Let's begin with the surface the binder covered. The target was CTP synthase from Halobacillus, and the site ran along a helix rich in acidic side chains, then across neighboring helices and loops where nonpolar residues sat among more acidic ones. The binder was a helical miniprotein of 71 residues.

Here is the target: MKKWVLSTTVLLLAAAGIGWYLMSTQAEAMTEQEVKEAMTESAEKADEKLQTYEEEGKNPFGSEQSQSELTDSDYQSYIHSMSHQKVKANKKWGFTEIHPDRIDWLLTGLDQTTLTHKQVYKEILTKWQAGDFSTADEDHNRIWTLQNGNVGKATGVLTPQEEAQLLKTRKN

And here is the starting binder: NEEERRKLRKRARTLKRTPEWLKRQHARAVRRLAETGDGGDAANLTFLIIYLADEIPEVEAQLAEVRAKLA

Predicted structure:
Amino acid sequence: MKKWVLSTTVLLLAAAGIGWYLMSTQAEAMTEQEVKEAMTESAEKADEKLQTYEEEGKNPFGSEQSQSELTDSDYQSYIHSMSHQKVKANKKWGFTEIHPDRIDWLLTGLDQTTLTHKQVYKEILTKWQAGDFSTADEDHNRIWTLQNGNVGKATGVLTPQEEAQLLKTRKN
Amino acid sequence: NEEERRKLRKRARTLKRTPEWLKRQHARAVRRLAETGDGGDAANLTFLIIYLADEIPEVEAQLAEVRAKLA
């Protein structure tokens, strides 16, 4: 809190000369509390979705497919749509919240089926299971390339503030 | 009833996994900040570390509440 206030105040003073001010700068950016709330609410919503799906006899993605019925197209779609939570891209077709049960289900599912690109999925999902999203843009683009993508290449990894803004808009 | 208890047991299993995954992310962010120091990502890593440090106990408290209902 103190660091945030000091940084914001210095930036305002440096920019303003005397424009007064302070309140308009606050209106443009999400506060740290708003960022926390958006991320926490999205995680809670994903938990509720997974609980509902299980009560309905569905997999963690809300379909009736078992792990043994998953195809390369399914893996690519699920990894791609989850990666959208972590990456910068101009076009994001499809969105699925990242959840550790979704990651685990896909990863353990690799033993249940034969897939052309199994090793790619295993490498990506192993990193995500370990909590490593530092290369999520590269992970996205490996899948995007397999899908013959021409629009929506990832150009970086979102900051927490950028991720929160995405999650806030996805609620609608 | 048995159906309600079954749902509570499953929620407890799901809640147990989430804190462990968040702890792995927290540990990575701490290591990365130590390696980066005052680098360009330091503010983002600091925010993430603080967020995760706050979020983990909240999820653990939810788990404890579910376990109390099962007792």

Every structure you'll hear about was predicted, and every binding outcome was inferred from those models without any measurement. Each trial was made on the best design so far, which I'll call the template, and mutations always refer to the binder.

## Trial 1: R11T

R11T made predicted binding much weaker. In the binder's first helix, R11 had rested against the target's Q51. Threonine may have been too short to reach, but the variant could not be placed reliably, so that is an inference.

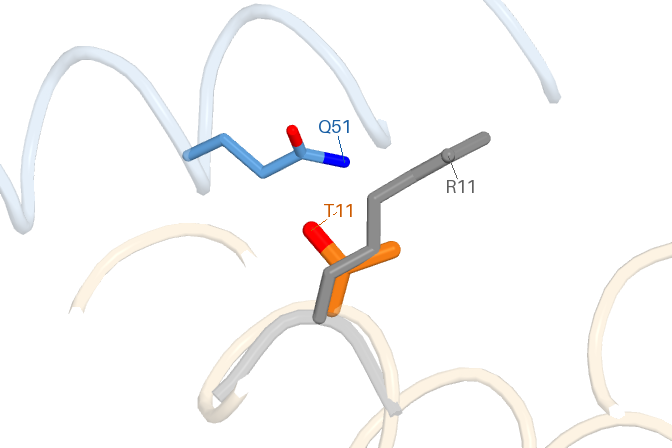
R11T is overlaid on the template's pose near target Q51, with the old side chain gray, the new one orange and target residues blue. Only one of the repeated predictions is pictured each time, with dashes for its possible hydrogen bonds; the text follows the consensus of the predictions, so the two can differ.

## Trial 2: W21D

W21D was computed to be highly unfavorable. This first-helix tryptophan had nestled among target I98, P100, I103, Q129 and F133, and hydrogen-bonded to the backbone of W128. Aspartate held no lasting contact, and the binder sat differently. A small, charged group presumably suited this largely nonpolar patch poorly.

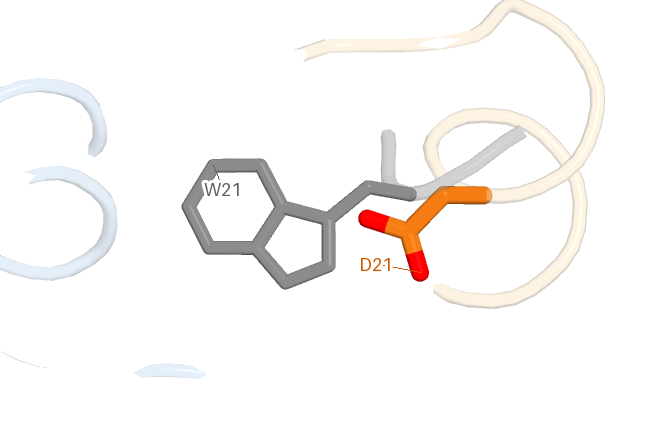
W21D is shown with the template laid onto the new pose, and no target residue near enough to draw.

## Trial 3: Y51T

With Y51T, predicted binding was far weaker. We're now on the second helix, where tyrosine had lain against target K36 and M39 and hydrogen-bonded to T40. No dependable pose emerged for the variant. Threonine has a hydroxyl too, but probably lacked the reach.

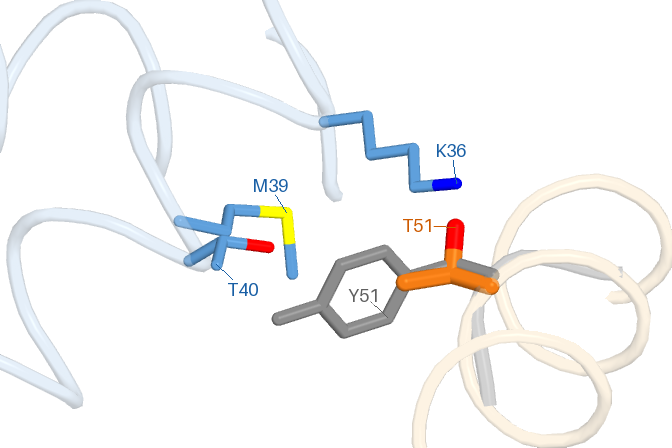
Y51T is overlaid on the template's pose beside target K36, M39 and T40.

## Trial 4: R17L+T18N

The pair R17L+T18N weakened predicted binding greatly. In the first helix, R17 had touched target P100 and formed salt bridges with D101 and D104, whereas leucine only grazed D101. Binder N18 gained a hydrogen bond to target D47, which binder T14 now touched too. I suspect the lost salt bridges, though the mutations weren't tested apart.

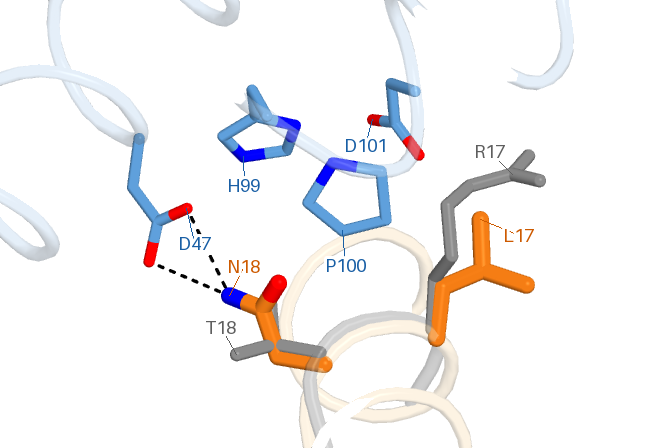
R17L+T18N appears in the new pose with target D47, H99, P100 and D101.

## Trial 5: R24Q

R24Q was computed to be strongly unfavorable. Glutamine kept this first-helix position's contact with target A130 but lost arginine's hydrogen bond to the Q129 backbone. The binder shifted, and its R17 stopped packing against D101 while its Y51 lost the bond to T40. That backbone bond may have helped hold the binder in register.

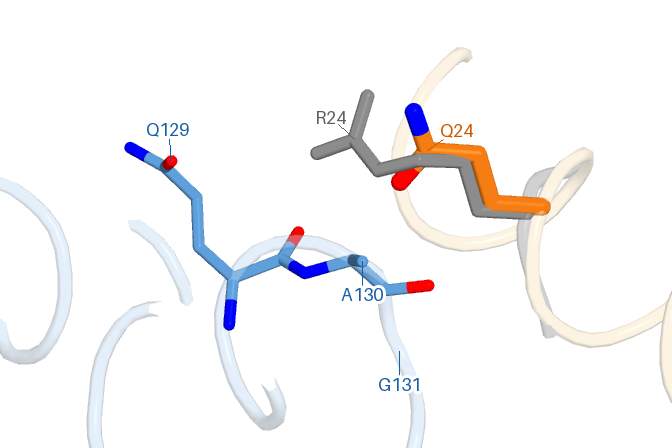
R24Q appears in the new pose with target Q129, A130 and G131.

## Trial 6: Q25H

Predicted binding became much weaker with Q25H. This first-helix glutamine had lain against G131 in a target loop. Perhaps a rigid ring fitted badly so near the backbone, but there was no trustworthy pose to check.

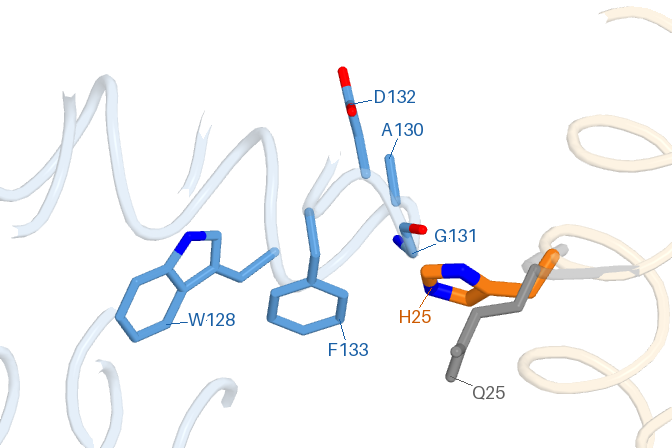
Q25H is overlaid on the template's pose beside target W128, A130, G131, D132 and F133.

## Trial 7: Y51M

Y51M also gave far weaker predicted binding, and left the binder's placement uncertain. Methionine is long and nonpolar, but lacks the ring and hydroxyl that tyrosine offered target K36, M39 and T40. Length alone apparently wasn't enough.

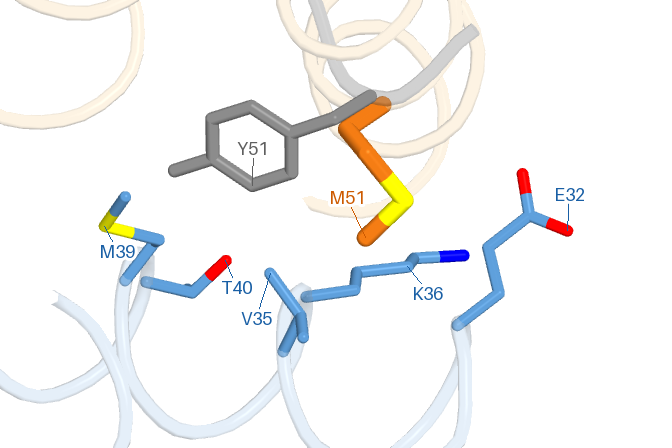
Y51M is shown with target E32, V35, K36, M39 and T40.

## Trial 8: E55D

E55D was computed to be very unfavorable. The binder's second-helix E55 had hydrogen-bonded to target T40, and aspartate, one carbon shorter, hardly reached it. Binder Y51 also lost its bond to T40, and binder R17 its packing against P100 and D101. With the charge unchanged, reach was the likely problem.

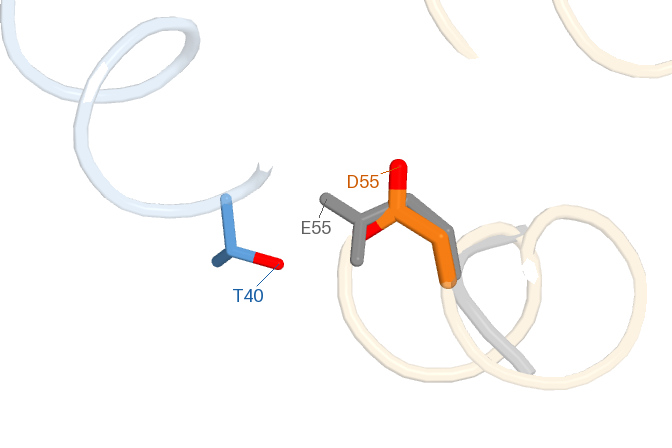
E55D appears in the new pose beside target T40.

## Trial 9: R17E+R32A

R17E+R32A left predicted binding much weaker, with no convincing pose. Binder R32 had only brushed target S134, while R17 had paired with D101 and D104. Glutamate would be expected to repel those aspartates, although we can't separate the two effects.

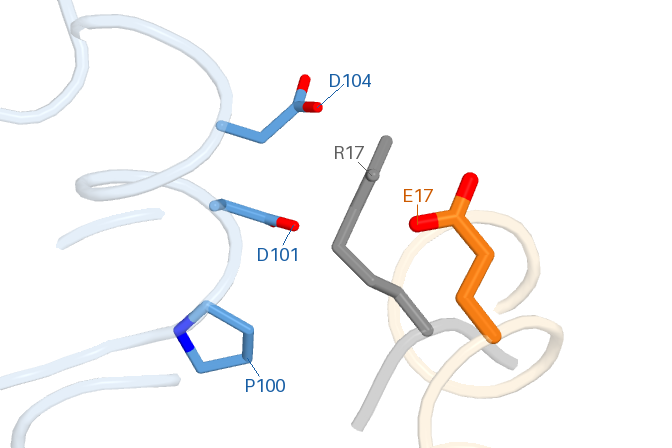
R17E is overlaid on the template's pose beside target P100, D101 and D104.

## Trial 10: W21F

What about W21F? Predicted binding was far weaker, and the binder had no reliable placement. Phenylalanine is aromatic, but smaller than tryptophan and unable to donate a hydrogen bond to the backbone of target W128. Taken with W21D, this suggested that the patch needed the whole indole.

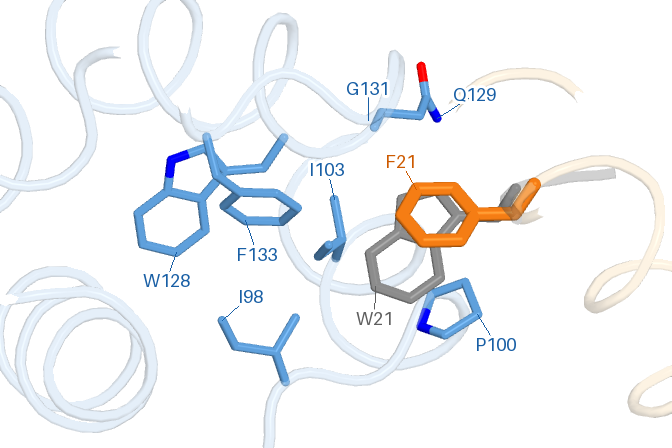
W21F is overlaid on the template's pose among target I98, P100, I103, W128, Q129, G131 and F133.

## Trial 11: R28V

R28V made predicted binding stronger. Late in the first helix, valine gave up arginine's salt bridge to target D132 but still leaned on that residue. Binder R32 settled against target S134, while binder K7 lost contact with target E55. A compact side chain may have let the helix sit better against this loop. This variant became the template.

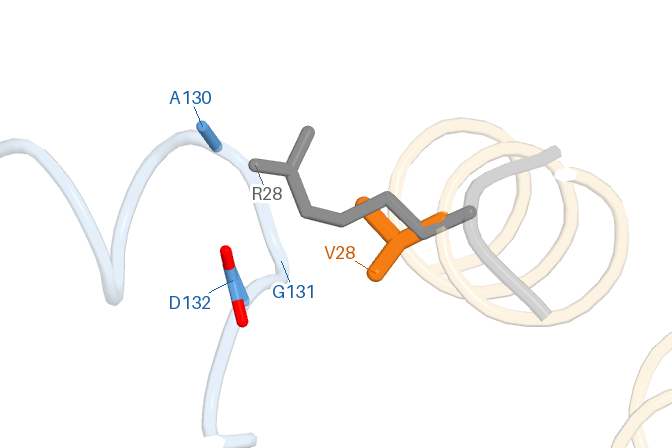
R28V is shown with target A130, G131 and D132.

## Trial 12: R24M+Y51L

R24M+Y51L was computed to be unfavorable. Methionine kept contact with target A130 and leucine met V35 and K36, but the old side chains' hydrogen bonds to Q129 and T40 were gone. Binder W21 picked up a bond to the Q129 backbone, while binder D54 came near the like-charged target E32. Either the lost bonds or that repulsion could have contributed, and the template stayed as it was.

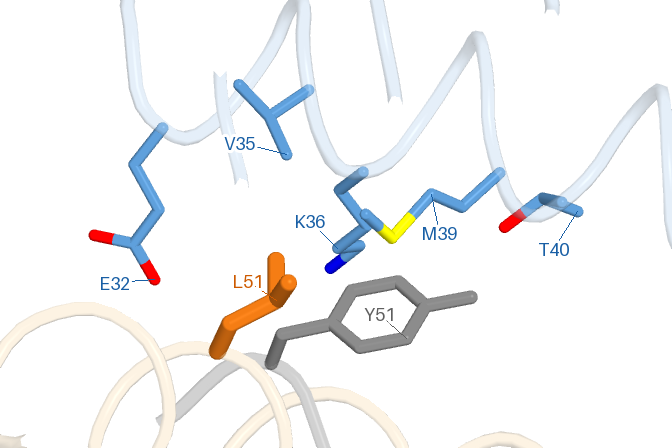
Y51L is shown with target E32, V35, K36, M39 and T40.

## Trial 13: K10I+T14S+F47L+E55R

Together, K10I+T14S+F47L+E55R strengthened predicted binding. On the first helix, I10 kept lysine's contacts with target E54 and E55 and added Q51, while S14 hydrogen-bonded to target D101. On the second, L47 retained phenylalanine's partners and added target Q161. R55 still touched target T40, exchanging a hydrogen bond there for a salt bridge to E44.

Elsewhere, binder R6 and K7 gained hydrogen bonds, while Y51 lost its bond to target T40 and D54 its salt bridge to K36. Arginine plausibly suited the acidic helix, but no single mutation can take the credit. All four were carried into the template.

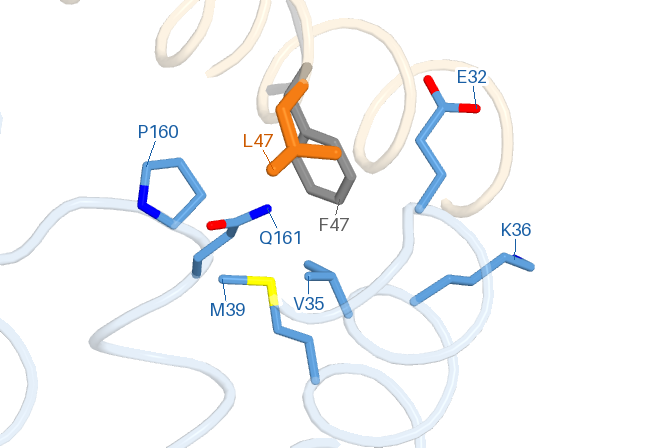
F47L is shown with target E32, V35, K36, M39, P160 and Q161.

## Trial 14: S14T+D41Q

S14T+D41Q was computed to be favorable, and became the template. The restored threonine rested against target D47 in place of serine's bond to D101, and binder R11 lost a backbone hydrogen bond to target Q51. Binder position 41 had no consistent contact before or after. The contacts don't explain this gain, although removing a negative charge may have helped against an acidic surface.

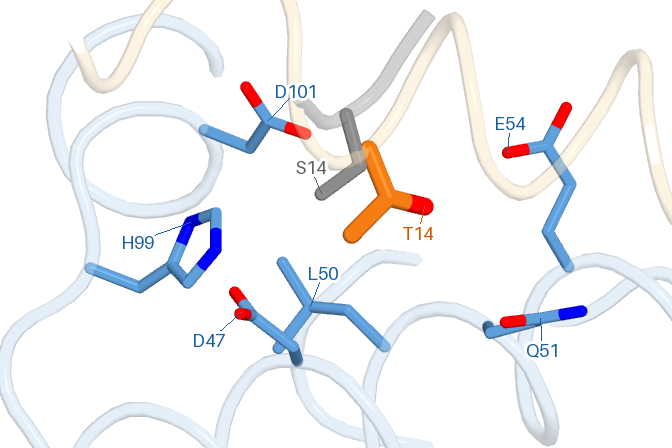
S14T appears in the new pose with target D47, L50, Q51, E54, H99 and D101.

## Trial 15: K7R+H26M+V28G+A53M

K7R+H26M+V28G+A53M left predicted binding essentially unchanged. R7 kept contact with target E55 but lost the backbone bond to Q51, and G28 let go of target D132. Binder position 26 still had no stable partner, and M53 only skimmed target V10 and L11. These effects may have been small or offsetting, and the template was kept.

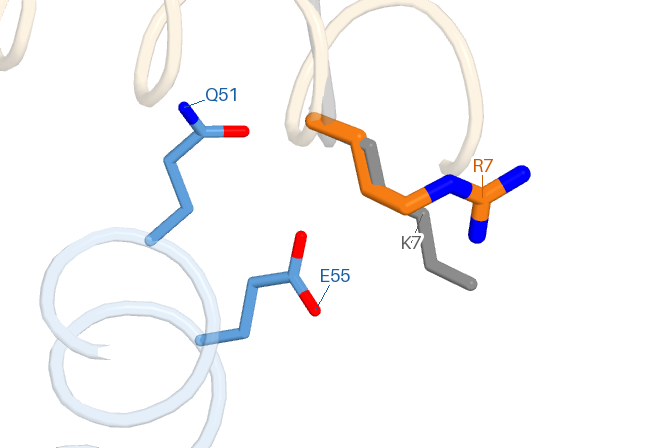
K7R is shown with target Q51 and E55.

## What this target wanted

So the best design came from trial 14. It differed from the start by K10I+R28V+D41Q+F47L+E55R, with much stronger predicted binding and a confidently modelled interface.

Here is its sequence: NEEERRKLRIRARTLKRTPEWLKRQHAVAVRRLAETGDGGQAANLTLLIIYLADRIPEVEAQLAEVRAKLA

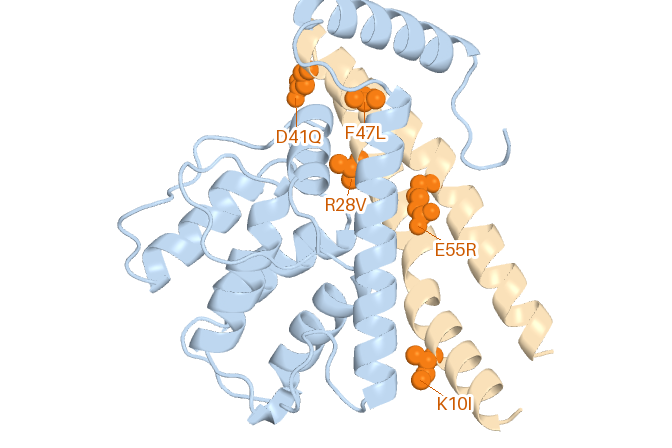
The whole final complex shows the target in pale blue and the binder in pale orange, with side chains that differ from the start as orange spheres.

What should you take home? On the binder's first helix, the predictions favored tryptophan at 21 for the nonpolar patch, arginine at 24 to reach the target's Q129 backbone, and glutamine at 25 against G131. Arginine at 17 appeared to suit target D101 and D104, though it was changed only in pairs. Arginine beat threonine at 11, and valine beat arginine at 28.

On the second helix, they favored tyrosine at 51 against target K36 and M39, and a long side chain at 55, where arginine reached target E44. That arginine, like binder I10, Q41 and L47, was supported only in combination.

The models argued against shortening side chains that had to reach their partners, and against assuming that a similar residue would do: W21F and E55D both looked conservative, and both made predicted binding far weaker.